Substitutions in a nanobody designed against a phage protein

Target, a phage protein: MKQQPLSSACNYGEACELLRSGYVKHVRLSWNVGSDEFFRIASDWCDAGAKIKKDGDNFIISLKGFPVPRQQ

Starting nanobody, numbered sequentially rather than by an antibody scheme: QVQLQESGGGLVQAGGSLRLSCAVSGSFDLILFLDWYRQAPGKQRELVASLNFAGRTNYADSVKGRFTITRDNAKNTVYLQMNSLKPEDTAVYYCHAIGYIDEDTGTVGEYWGQGTQVTVSS

All structures and binding effects here are computed predictions, and experiments might show otherwise.

Round 1. S50H replaces a CDR2 serine that only grazes target S35. The variant is a poorer predicted binder, and the starting design remains the baseline. No reliable pose emerges, perhaps because a histidine ring needs more room than this position offers.

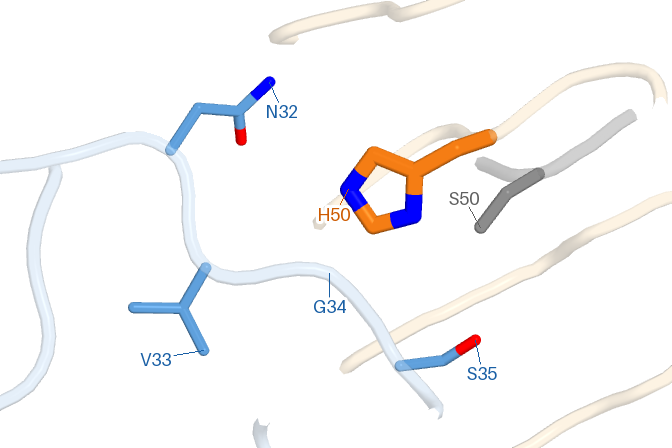
S50H beside target N32, V33, G34 and S35, with the old side chain gray, the new one orange and target residues blue. Throughout, dashed lines are the polar contacts of just the one model drawn; only those that persist from model to model count as bonds in the text.

Round 2. L32I (CDR1), F53L and R56K (CDR2), and E110H (CDR3) are combined. L32 packs against target F38 and F59, F53 against K54, D57 and F59, and E110 against F39, while R56 hydrogen-bonds to the target's D57 backbone. Predicted binding is weaker, and the baseline stands. The variant cannot be placed with confidence. Several contacting side chains change shape together, so none can be singled out.

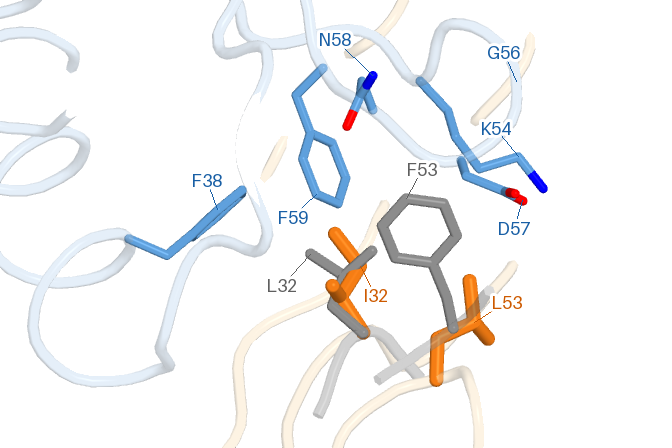
F53L and L32I with target F38, K54, G56, D57, N58 and F59.

Round 3. L30F and F33Y in CDR1 accompany N52D and N58D in CDR2. L30 rests on target K54, F33 lies against V33, G34, S35, F38 and F59, and both asparagines brush N32. Predicted affinity rises, and all four enter the baseline. Y33 keeps most of the packing and hydrogen-bonds to the target's V33 backbone, F30 stays on K54, and the aspartates make little or no contact. Elsewhere, R56 gains a hydrogen bond to target N32, and E103 a salt bridge with target K54. The added polar contacts may explain the gain, though no substitution is isolated.

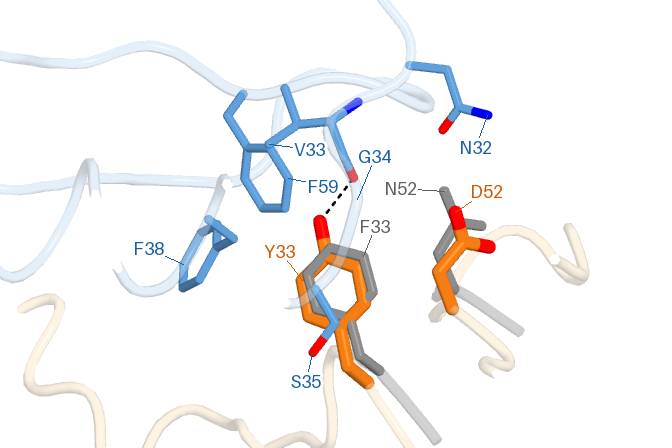
F33Y and N52D with target N32, V33, G34, S35, F38 and F59.

Round 4. E110P alters the CDR3 residue lying on target F39. It is predicted to be highly damaging and is dropped. The model finds no dependable pose. Proline restricts the backbone and lacks an amide hydrogen, which could distort the end of the loop.

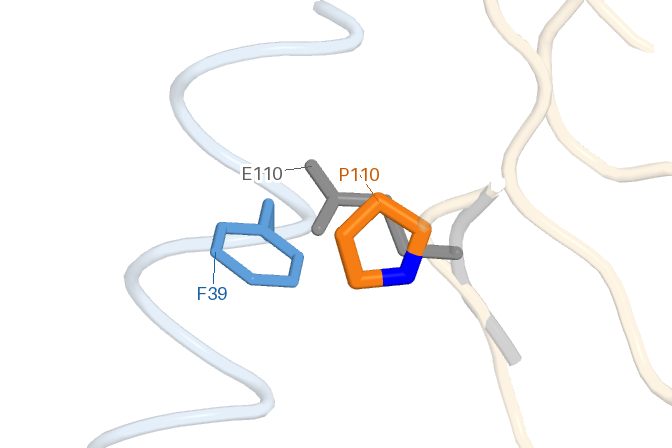
E110P near target F39, with the variant laid onto the baseline pose.

Round 5. F30L is paired with R56N. F30 packs on target K54, and R56 hydrogen-bonds to target N32 and the D57 backbone. Predicted affinity falls sharply, leaving the baseline unchanged. The binding mode becomes uncertain. Asparagine may be too short to span arginine's partners, but its effect cannot be separated from that of F30L.

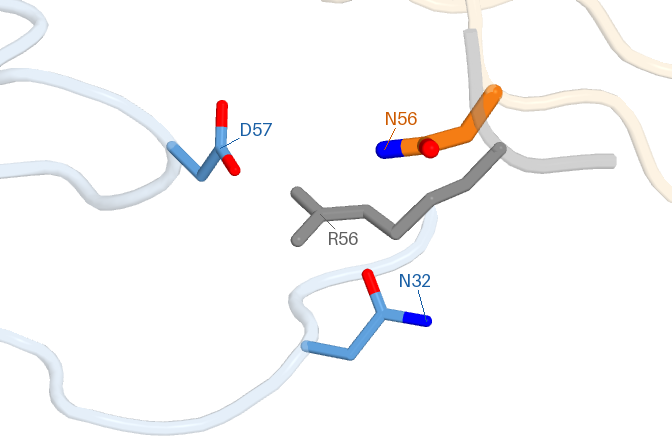
R56N with target N32 and D57.

Round 6. R56L changes the same arginine, with its bonds to target N32 and D57, on its own. The result is expected to be a weaker binder and is not kept. L56 makes only glancing contact with N32, and nanobody A54 loses its packing on D57. This polar edge appears to suit a long hydrogen-bond donor, which leucine is not.

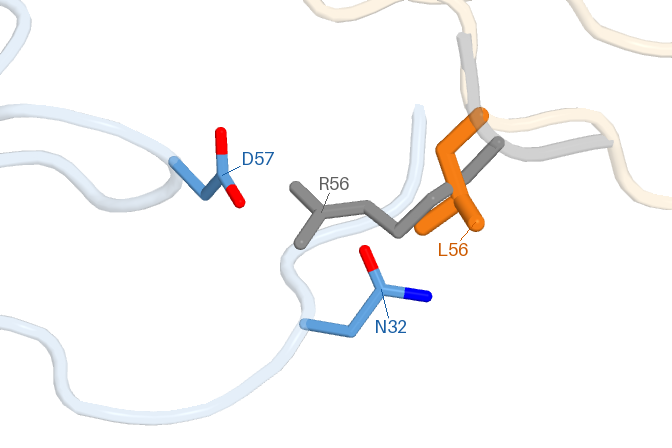
R56L with target N32 and D57.

Round 7. E110Q exchanges the acid on target F39 for its amide. Predicted binding is stronger, and Q110 joins the baseline. It packs on F39 as before, so the contacts do not explain the gain. Plausibly, a neutral group is less costly to shield from water beside an aromatic ring.

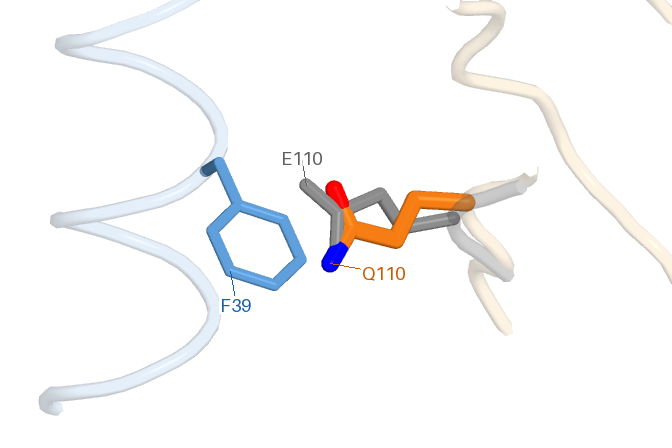
E110Q with target F39.

Round 8. T105E replaces a CDR3 threonine that by now scarcely reaches target K51 and K53. The substitution is predicted to be advantageous and is carried forward. E105 packs on K53 and forms a salt bridge with K54, while nanobody E103 loses its own bridge to that lysine. Since the bridge merely changes hands, the longer side chain's contact with K53 may be the real benefit.

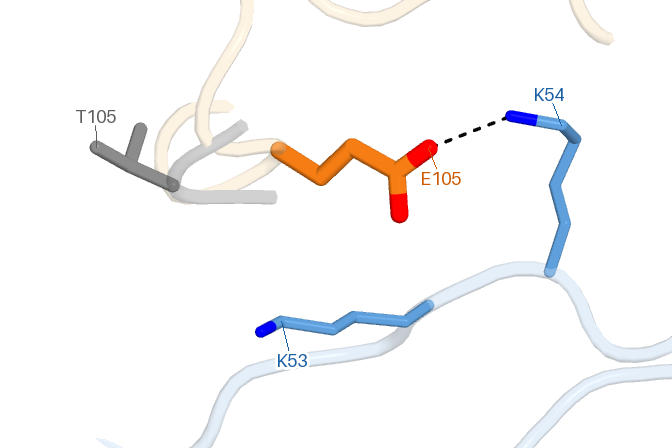
T105E with target K53 and K54.

Round 9. F30L and D58N restore two starting residues. F30 lies on target K54, whereas D58 has no lasting target contact. This is a much poorer predicted binder, so the baseline holds. L30 still meets K54, but nanobody Y100 loses its packing there, and E105 loses both its K53 contact and its salt bridge. Either substitution might unsettle CDR3 indirectly.

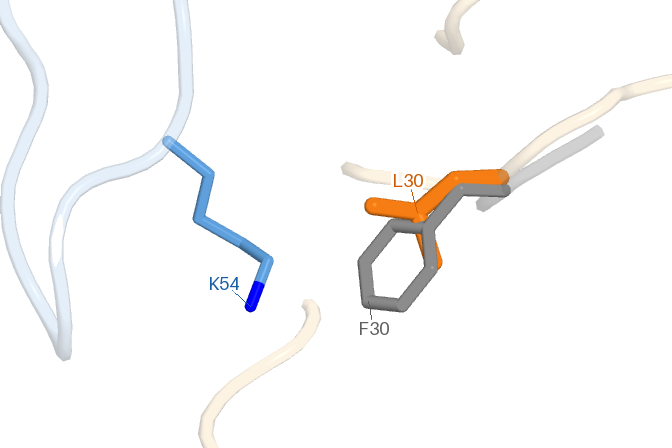
F30L with target K54.

Round 10. F30Y and D35Y in CDR1 come with Y100P and G106F in CDR3. F30 contacts target K54, D35 hydrogen-bonds to S35, Y100 packs on I52 and K54 and bonds to their backbone, and G106 skims K51. Predicted binding is far weaker, and the set is discarded. No trustworthy pose remains. Losing Y100's contacts and crowding the D35 and G106 sites are all possible causes.

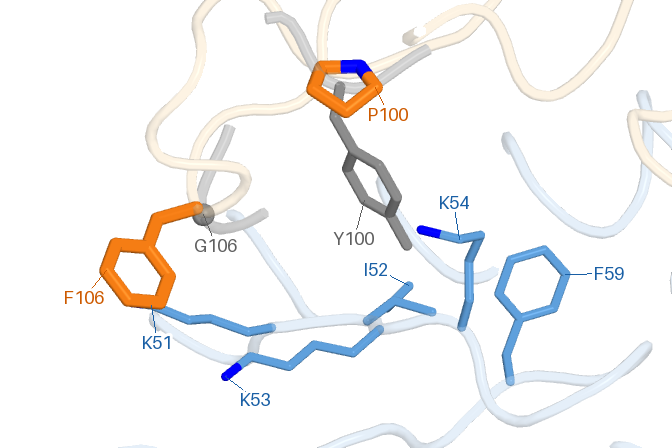
G106F and Y100P near target K51, I52, K53, K54 and F59, with the variant laid onto the baseline pose.

Round 11. F30M, Y33L, G106V and V108A are made together. F30 meets target K54, Y33 bonds to the V33 backbone and covers G34, S35, F38 and F59, G106 lies near K51, and V108 packs on F38. Predicted affinity falls steeply, and none is retained. The complex is not confidently modelled. Smaller side chains at 33 and 108 could leave F38 poorly covered, although the other substitutions may contribute.

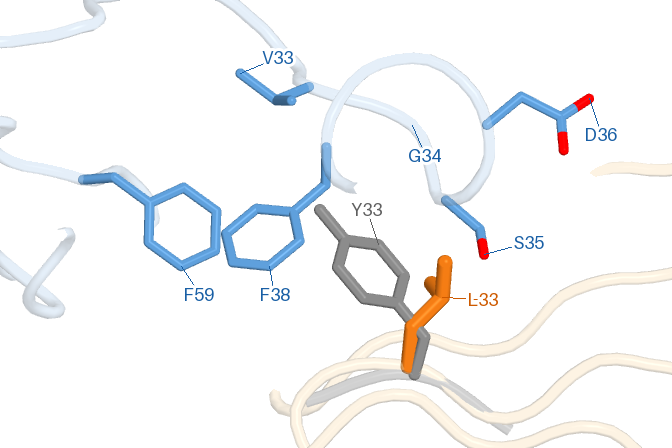
Y33L near target V33, G34, S35, D36, F38 and F59, with the variant laid onto the baseline pose.

Round 12. L32K replaces the CDR1 leucine that packs on target F38, K54 and F59. It is predicted to be severely damaging, and the baseline keeps leucine. No convincing pose is found. Lysine would probably bury a positive charge between aromatic rings and beside another lysine.

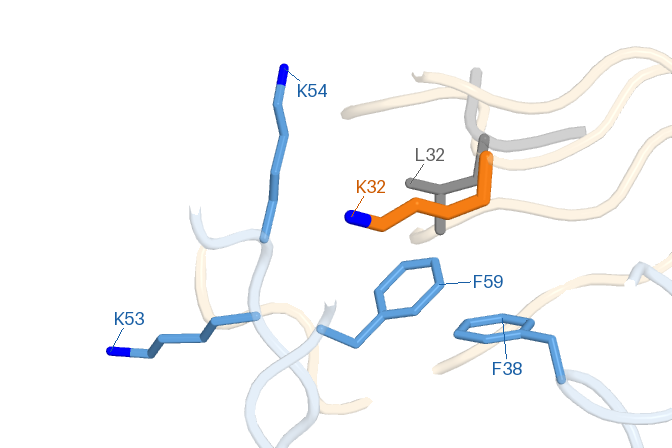
L32K with target F38, K53, K54 and F59.

Round 13. F53Y adds a hydroxyl to the CDR2 ring lying on target K54, D57 and F59. It is predicted to be tolerated, with essentially no change, and the baseline keeps F53. Y53 preserves the packing and hydrogen-bonds to the backbone of target G56 and N58. These bonds may only repay the loss of bonds to water.

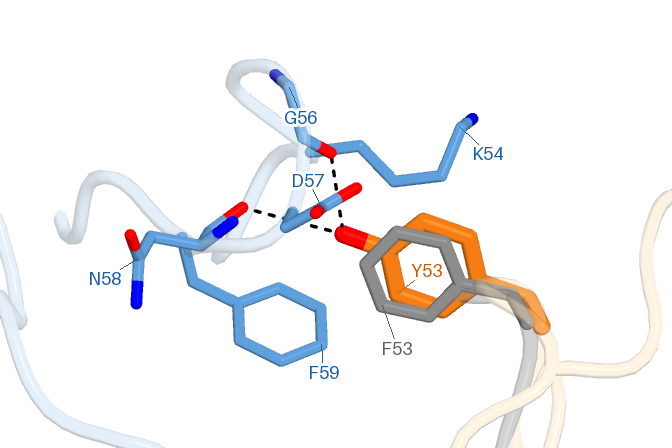
F53Y with target K54, G56, D57, N58 and F59.

Round 14. S50N revisits the serine at the edge of target S35. The variant is expected to be a far weaker binder and is set aside. N50 still hardly touches S35, yet Y100 loses its packing on target I52, and E105 its packing on K53. As with histidine, extra bulk may disturb how the nanobody sits on the target.

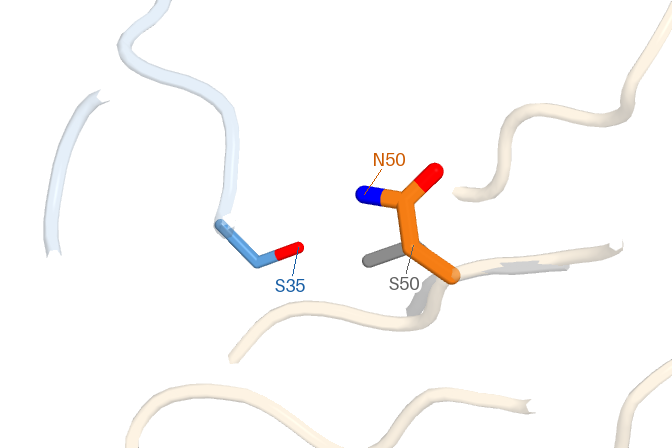
S50N with target S35.

Round 15. F30Q and E105Y alter two partners of target K54: F30 packs on it, and E105 forms a salt bridge with it while resting on K53. The pair gives a better predicted binder and becomes the baseline. Q30 hydrogen-bonds to K54, and Y105 keeps the K53 packing and pairs backbone to backbone with target I52. D104 gains a backbone hydrogen bond to target K51 and V108 reaches F39, though Y100 no longer packs on K54. Closer pairing of CDR3 with the target strand may outweigh the lost salt bridge, but credit cannot be divided between the substitutions.

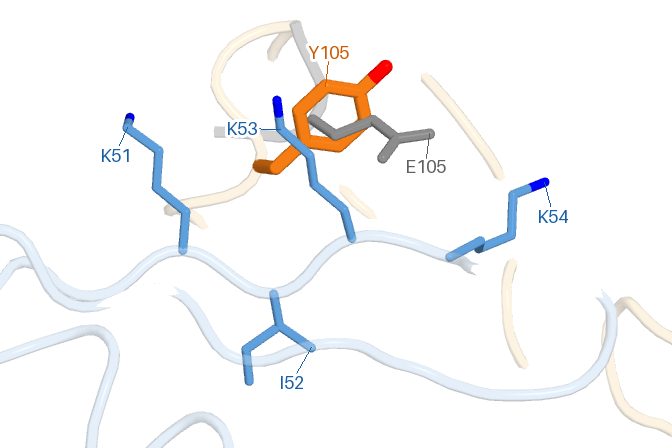
E105Y with target K51, I52, K53 and K54.

Round 16. G109F puts a ring on a CDR3 glycine that lightly touches target F39. Predicted binding is much weaker, so glycine stays. F109 finds no stable contact, and the backbone bonds from D104 to target K51 and from Y105 to I52 disappear. Glycine probably permits a loop shape that supports this pairing.

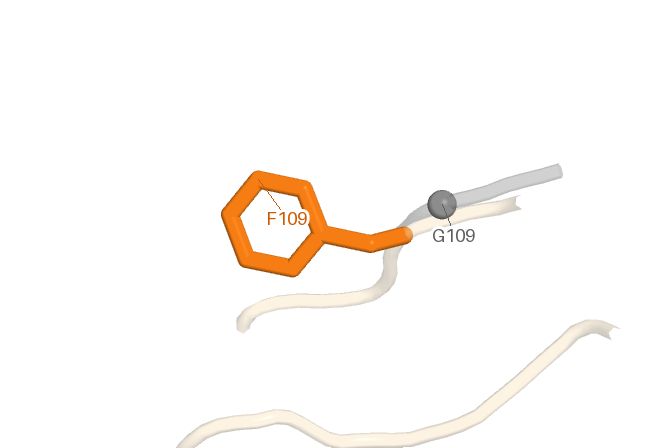
G109F, with no target residue close enough to be drawn.

The best design is the baseline from round 15, a far better predicted binder than the start, with a confidently modelled interface. It differs from the start by L30Q, F33Y, N52D, N58D, T105Y and E110Q.

Final nanobody: QVQLQESGGGLVQAGGSLRLSCAVSGSFDQILYLDWYRQAPGKQRELVASLDFAGRTDYADSVKGRFTITRDNAKNTVYLQMNSLKPEDTAVYYCHAIGYIDEDYGTVGQYWGQGTQVTVSS

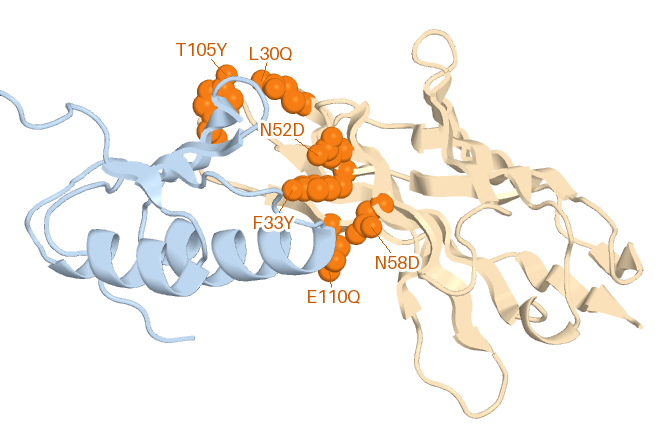
The final complex, with the target pale blue, the nanobody pale orange and side chains differing from the start as orange spheres.

The predictions favor hydrophobic cover for target F38, F39 and F59, supplied by nanobody L32, Y33, I98, V108 and an aromatic ring at 53, with neutral glutamine at 110 beside F39. Around this patch they favor hydrogen bonding: Y33 to the target's V33 backbone, R56 to its D57 backbone, and D35 and Y37 to its S35 and D36. Along the target strand from K51 to K54, the best design uses Y100, D104 and Y105 to bond with the backbone, a long side chain at 105 to pack on K53, and Q30 to meet K54. Several of these residues were never varied alone, so their roles rest on modelled contacts.

The predictions disfavor lysine at nanobody position 32, leucine in place of R56, proline at 110, and larger side chains at S50 and G109. These last two barely contact the target, yet enlarging either is predicted to weaken binding and can cost contacts elsewhere in the interface.